Reading a minibinder's interface with an ASCH domain protein

A tryptophan on a surface loop marks this site on the target, an ASCH domain-containing protein from Bacteroidota. An 89-residue minibinder rests tyrosines against it and lays its strands across the polar and aromatic residues nearby.

Target sequence: MNQKEIGKHSVKALWSSFLEKNPDNKNKEVPISFYFCDNKKDADECAELVVKGIKRATATSLWWFEKNNEKLPKIGDQYIVTDWNGNAKAIIETTKIEQIPYNKITSEFAKIEGEGDKSLEYWKRVHKDYYTREMKPFNEQFDENMIIVCEQFKTIYLK

Starting binder: QKEIEIGAAVQKDSNGEKYLTLYIKDKDGKVYRLYLYFDGKKSISEADIKKEIEEAYASGTKGRLPELSKEVADAAVKVVLKYKDELLQ

The predicted pose of the binder on its target:
Amino acid sequence: MNQKEIGKHSVKALWSSFLEKNPDNKNKEVPISFYFCDNKKDADECAELVVKGIKRATATSLWWFEKNNEKLPKIGDQYIVTDWNGNAKAIIETTKIEQIPYNKITSEFAKIEGEGDKSLEYWKRVHKDYYTREMKPFNEQFDENMIIVCEQFKTIYLK
Amino acid sequence: QKEIEIGAAVQKDSNGEKYLTLYIKDKDGKVYRLYLYFDGKKSISEADIKKEIEEAYASGTKGRLPELSKEVADAAVKVVLKYKDELLQ
């Protein structure tokens, strides 16, 4: 079984296991699965932080949603977090959404997102670099006033 | 949207590893985002590119996105080839 098929199987297996233990959700379709960030090391680390209950938020630029023509998240949306290779790690559910300018992100949010040393300084450096990389293929520039979609979530199921 | 649009950039990730970000908007306006790594390769063949495109989107953040059509995949391969020398630096 190749890696793509292993990942798809793991997502279906996690969802099925969740439904057995949470029958109130049985009419829901399997959620979208995803990994964080743009590289294997960071994606795997972020998934581990979710599994440990340390990472409880994510920060997607509004630019991303507009460029990808994606719907903004809403409270109650469920997702399956995977590692880089698509192996299912957790089911999460969105609990809070705020649109906040990058330069107004708080130390409280950085702590809830839970990456690195959980400081705002670390958060701002890493996310500035990340948003800069997101925008570079279109020759667009990072702006400290850009809007960030700050999404808090709870982990509702682990493998 | 009347044409396939592709944006690309060779970058270094947070770990210093070189990769290609590939943004694709197909004729229906559907968007795909891929991160392609060719670590340690001395050359990059068309077959290498096709493999990385298939693996990247299959394992990526767009689990709800359909598989790339042949037309979109072929267009993506052509764009990635333009960055071959930069990726190999």

Every structure and outcome here is a computed prediction, and none comes from an experiment. Each mutant is made from the current lead, the best binder so far, and compared with it.

Could D13N, R33S and Y35F together weaken the interaction with the target?

Prediction: Yes, they likely weaken it. On the binder's first strand, Asn13 still meets target Asn39. On its third, Ser33 gives up target Trp64, and Phe35 keeps target Asp38 but loses the loop tryptophan, Trp84. The binder also shifts, and no single swap can be blamed.

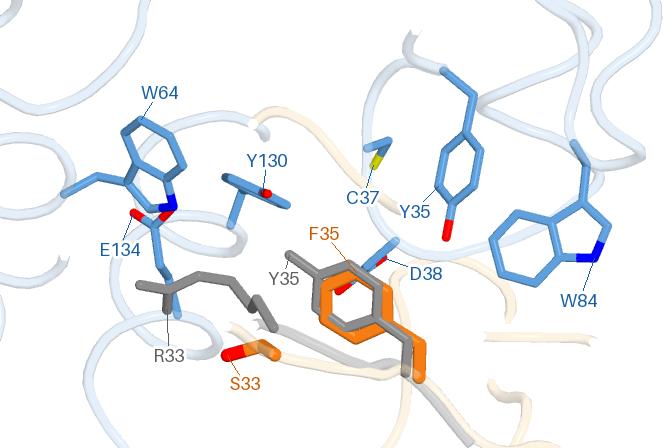
Binder swaps Y35F and R33S (old side chains gray, new orange) near target Asp38, Trp64 and Trp84 (blue). These views use one predicted model apiece and draw its polar contacts as dashes; only those that persist from model to model count as bonds in the text.

Is binding gained or reduced with S59I?

Prediction: Reduced, sharply. Ser59, on the binder's first helix, only grazes target Tyr35, Trp84 and Asn85. Isoleucine settles against Trp84, but binder Asn15 loses its hydrogen bond to target Asn39. The added bulk may disturb the fit elsewhere.

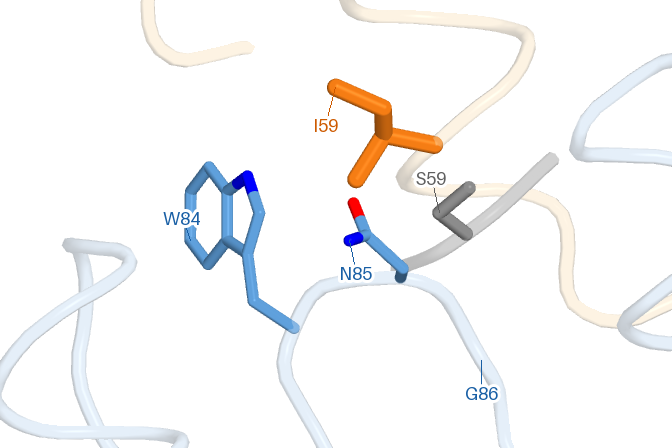
S59I beside target Trp84, Asn85 and Gly86.

Does R33S alone raise, lower or preserve binding?

Prediction: It lowers it greatly. Here serine still touches target Trp64, as arginine does, but binder Ser14 and Asn15 lose their hydrogen bonds to target Asp42 and Asn39. A long arginine lying against the ring may help seat the whole sheet.

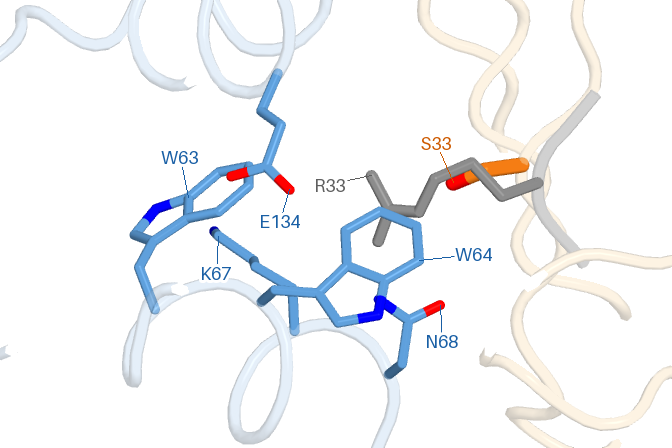
R33S near target Trp63, Trp64 and Glu134.

If the N15R mutant were built, would it beat the current lead?

Prediction: Probably not; it would fall far short. In this binder loop, arginine keeps the contact with target Lys41 but drops the hydrogen bond to target Asn39. Placing a positive charge beside that lysine probably adds to the cost.

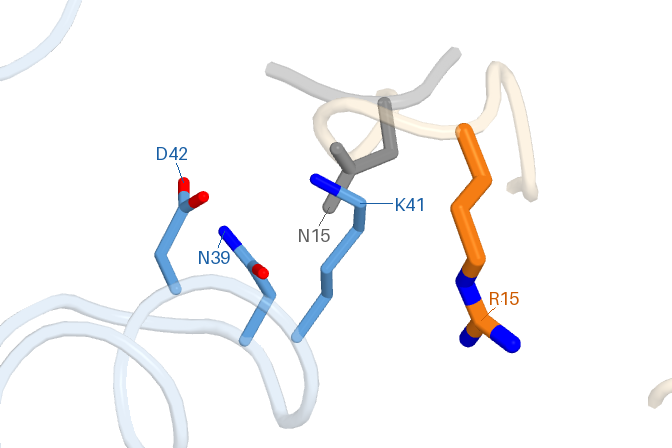
N15R with target Asn39, Lys41 and Asp42.

Could R33F loosen the binder's hold?

Prediction: Yes, and probably by a lot. Phenylalanine extends the contact from target Trp64 to Trp63 and Phe138, yet binder Asn15 again loses its bond to target Asn39. Since both a small residue and an aromatic one fare badly, arginine's charge or flexible reach may be what matters.

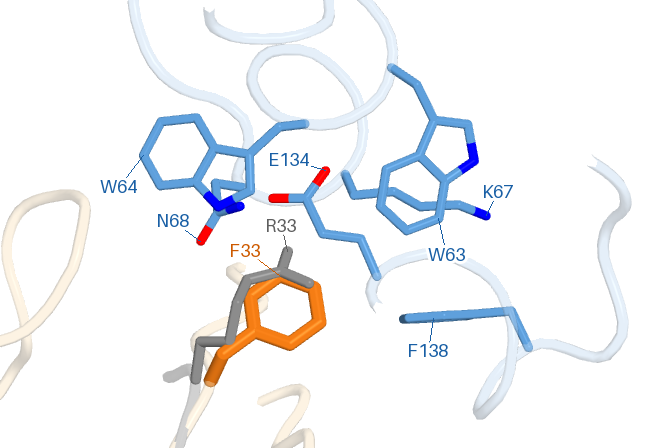
R33F among target Trp63, Trp64 and Phe138.

Does E67P bring a gain or a reduction in binding?

Prediction: A large reduction. Binder Glu67 forms a salt bridge from a loop to target Lys4, whereas the mutant cannot be placed reliably on the target. Proline removes the charge and constrains the backbone, and either could be responsible.

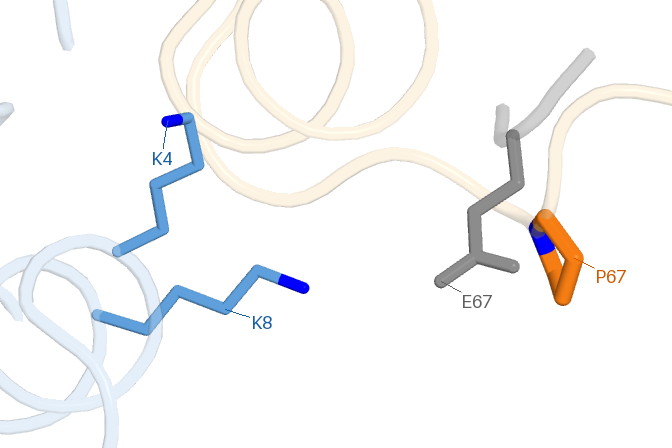
E67P near target Lys4 and Lys8.

Is binding raised, lowered or preserved by A9E?

Prediction: Lowered, steeply. Ala9, on the binder's first strand, nestles against target Lys136 and Pro137. With glutamate no dependable arrangement emerges, which suggests that this spot suits a methyl group better than a long, charged side chain.

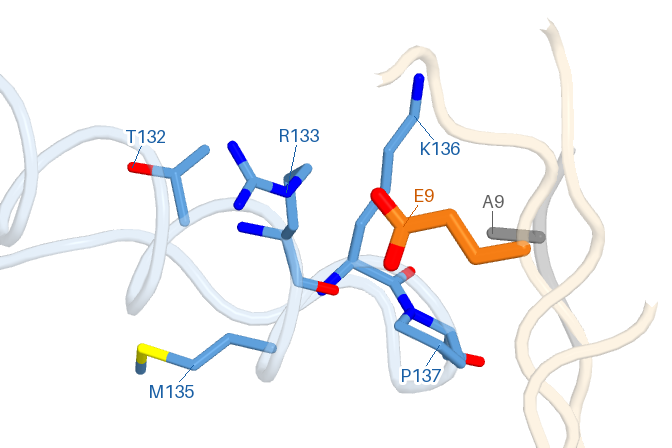
A9E laid onto the earlier design's pose, by target Arg133, Lys136 and Pro137.

Would a binder built with D13T outdo the current lead?

Prediction: Probably not; it would trail badly. Threonine touches target Asn39 as aspartate does, but binder Asn15 loses its bond to that residue and binder Tyr19 stops leaning on target Arg133. The lost charge or added branching may unsettle the neighbouring loop.

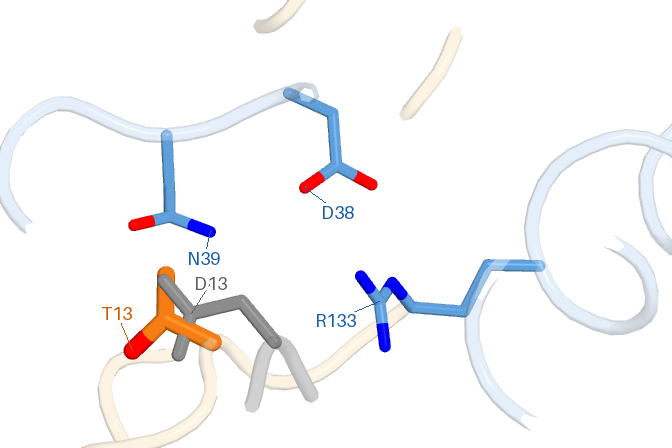
D13T with target Asp38, Asn39 and Arg133.

Could K62R weaken the interaction?

Prediction: Unlikely; it should strengthen it. Lysine in this binder loop only brushes target Trp64 and Glu70. Arginine reaches target Phe34, and binder Tyr23 gains contact with target Trp64. The broad, flat guanidinium group may suit this aromatic and acidic patch. K62R is carried forward.

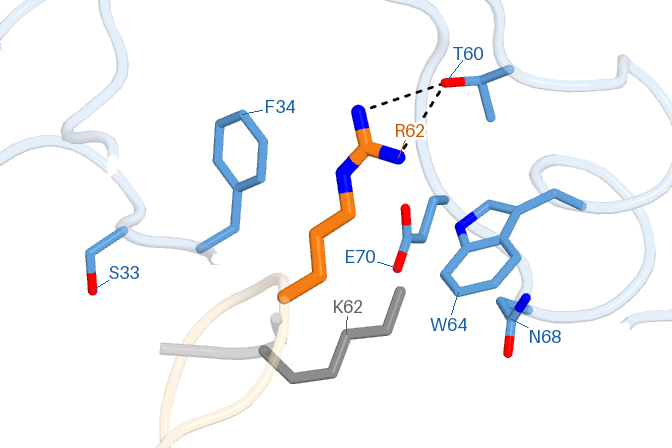
K62R near target Phe34, Trp64 and Glu70.

Is binding gained or reduced with Y23F?

Prediction: Neither; it is about the same. On the binder's second strand, either ring lies against target Trp64, Pro137 and Phe138, so the hydroxyl seems dispensable in this setting. Some contacts rearrange elsewhere, and the current lead keeps its tyrosine.

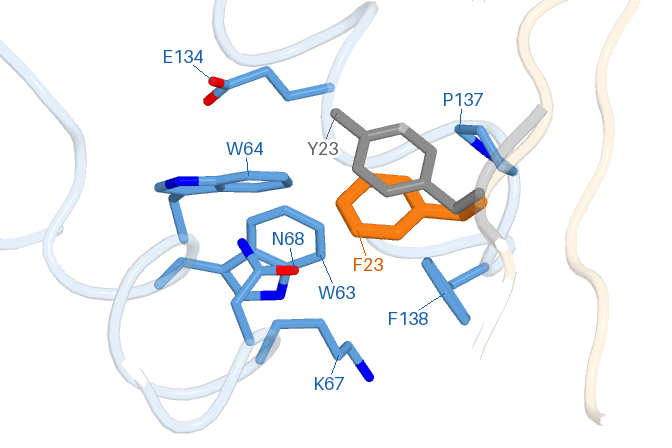
Y23F among target Trp64, Pro137 and Phe138.

Does S14Y raise, lower or preserve binding?

Prediction: It lowers it severely. Binder Ser14 hydrogen-bonds from its loop to target Asp42, and with tyrosine the binder's position becomes uncertain. The ring probably carries its hydroxyl too far out to replace serine's, and may crowd the site.

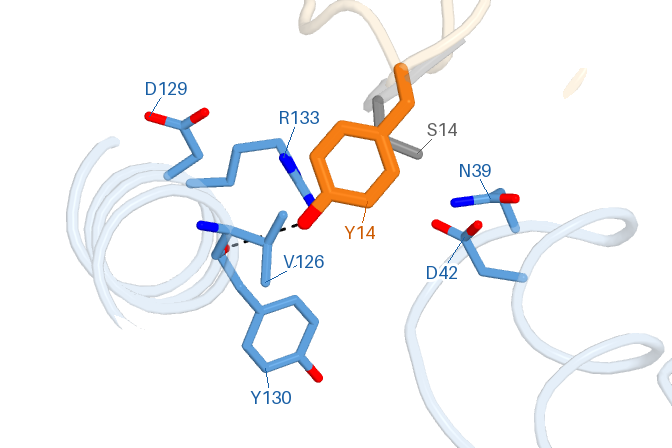
S14Y near target Asp42, Tyr130 and Arg133.

Assuming the Y57H mutant were made, would it bind better than the current lead?

Prediction: Probably not; it would be far behind. Tyr57, on the binder's first helix, rests against target Lys4, while histidine finds no lasting partner. The binder shifts, and its Asn15 bond to target Asn39 disappears. The larger ring may better support the lysine's hydrocarbon chain.

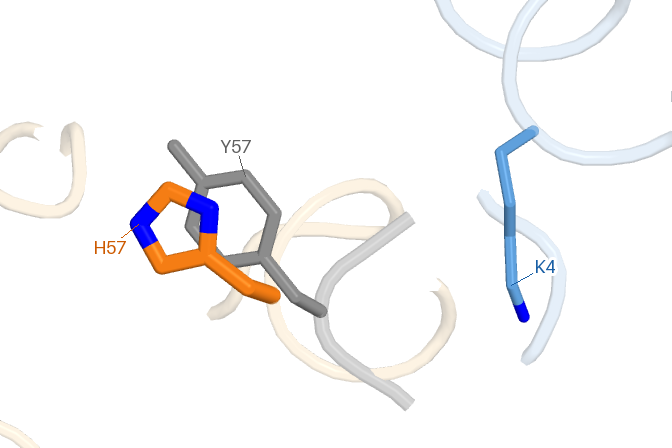
Y57H beside target Lys4.

Could P66S weaken the association?

Prediction: Unlikely; it should strengthen it. Local contacts do not explain why, as proline in this binder loop only skims target Lys4 and serine holds nothing steadily. Elsewhere, binder Tyr23 trades target Trp64 and Pro137 for Lys67, hydrogen-bonding to its backbone, and binder Tyr37 bonds to the backbone of target Asp38. A freer loop may permit this adjustment. P66S joins K62R in the current lead.

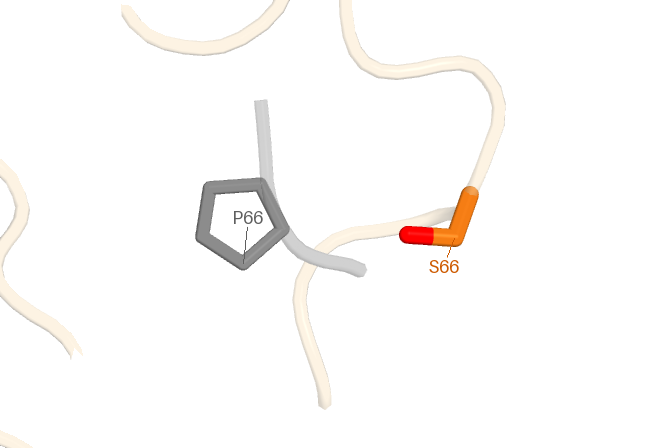
P66S with the old binder laid onto the new pose and no target residue close enough to draw.

Is binding gained or reduced when Y23H, Y37L and R62E are combined?

Prediction: Reduced, heavily. Binder His23 keeps target Phe138 but bonds to target Asn68 in place of the Lys67 backbone. Binder Leu37, in a loop, keeps target Trp84 but loses Asp38 and Asn39. Binder Glu62 forfeits the contacts arginine now makes, with target Ile32 and through a salt bridge to target Glu70. Charge repulsion is plausible, but the binder shifts and the swaps' effects cannot be separated.

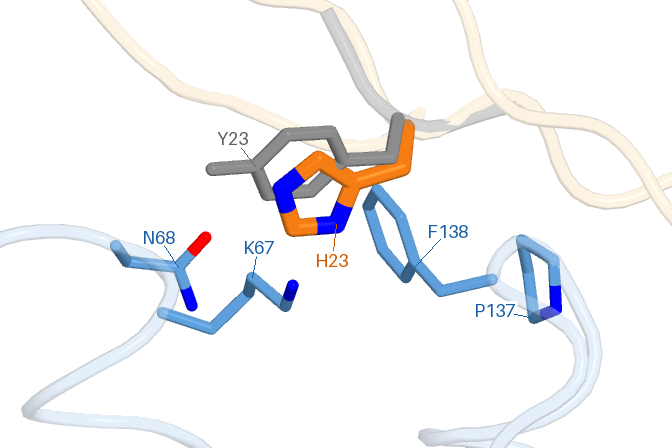
Y23H with target Lys67, Asn68 and Phe138.

Will V31S raise, lower or preserve binding?

Prediction: It should lower it greatly. Both side chains touch target Asn68 from the binder's third strand, so the contacts offer no explanation. Valine's nonpolar bulk or its preference for strands may matter.

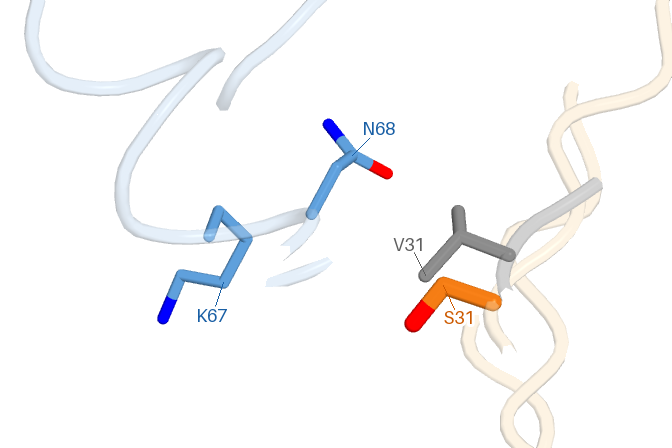
V31S beside target Lys67 and Asn68.

Would a mutant built with T21S, S59A and L65M beat the current lead?

Prediction: Most likely, yes. On the binder's second strand, Ser21 only grazes target Pro137, where threonine makes firm contact. Binder Ala59 gives up a hydrogen bond to the backbone of target Trp84 and contact with Asn85. Binder Met65, in a loop, loses leucine's contact with target Lys8, and binder Tyr19 loses its bond to target Arg133. These losses do not explain the improvement, and no swap can be credited alone. All three are kept.

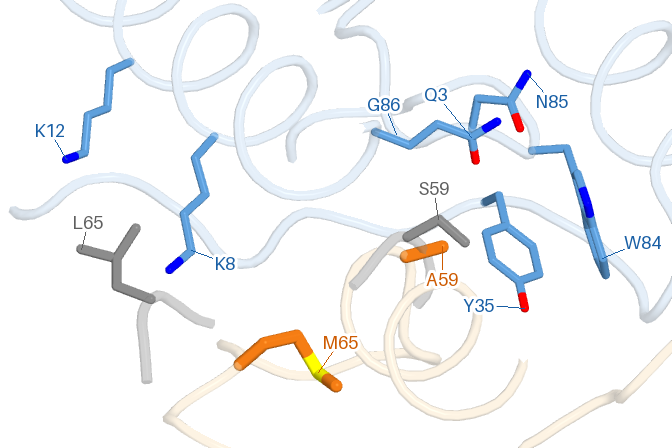
S59A and L65M near target Lys8, Tyr35 and Trp84.

The best design overall carries T21S, S59A, K62R, L65M and P66S. It is predicted to bind far better than the starting binder, with a confidently modelled interface.

Final binder: QKEIEIGAAVQKDSNGEKYLSLYIKDKDGKVYRLYLYFDGKKSISEADIKKEIEEAYAAGTRGRMSELSKEVADAAVKVVLKYKDELLQ

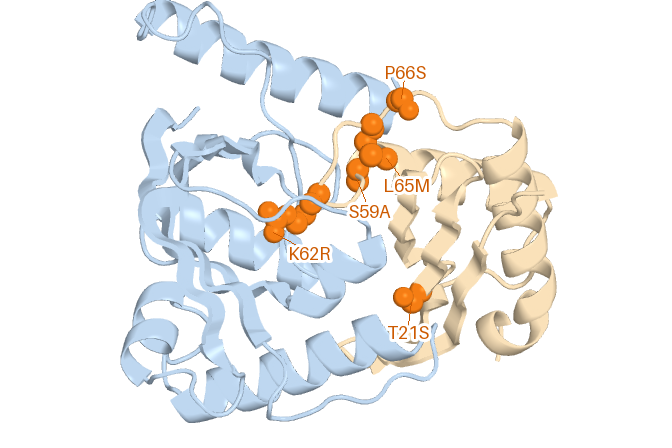
The final complex, with the target pale blue, the binder pale orange and side chains that differ from the start as orange spheres.

What does this target want from a binder?

The predictions favor short polar side chains facing target Asn39, Lys41 and Asp42, supplied by binder Asp13, Ser14 and Asn15. The hydrogen bond from Asn15 vanishes in many of the poorer mutants. Along the binder's strands, they favor a small Ala9 by target Pro137, a nonpolar Val31 by target Asn68 and a long, positive Arg33 against target Trp64. Binder Tyr19, Tyr35 and Tyr37 together cover target Asp38 and Trp84, though none is tested alone. A ring at binder position 23 meets target Phe138, and phenylalanine matches tyrosine where tried.

Beyond the sheet, the predictions favor binder Tyr57 and an acidic Glu67 near target Lys4, arginine at binder position 62 near target Glu70, and serine over proline at binder position 66. They argue against bulky replacements at binder positions 9, 14 and 59, arginine at 15, threonine at 13, proline at 67, and trading away Arg33 for extra aromatic contact.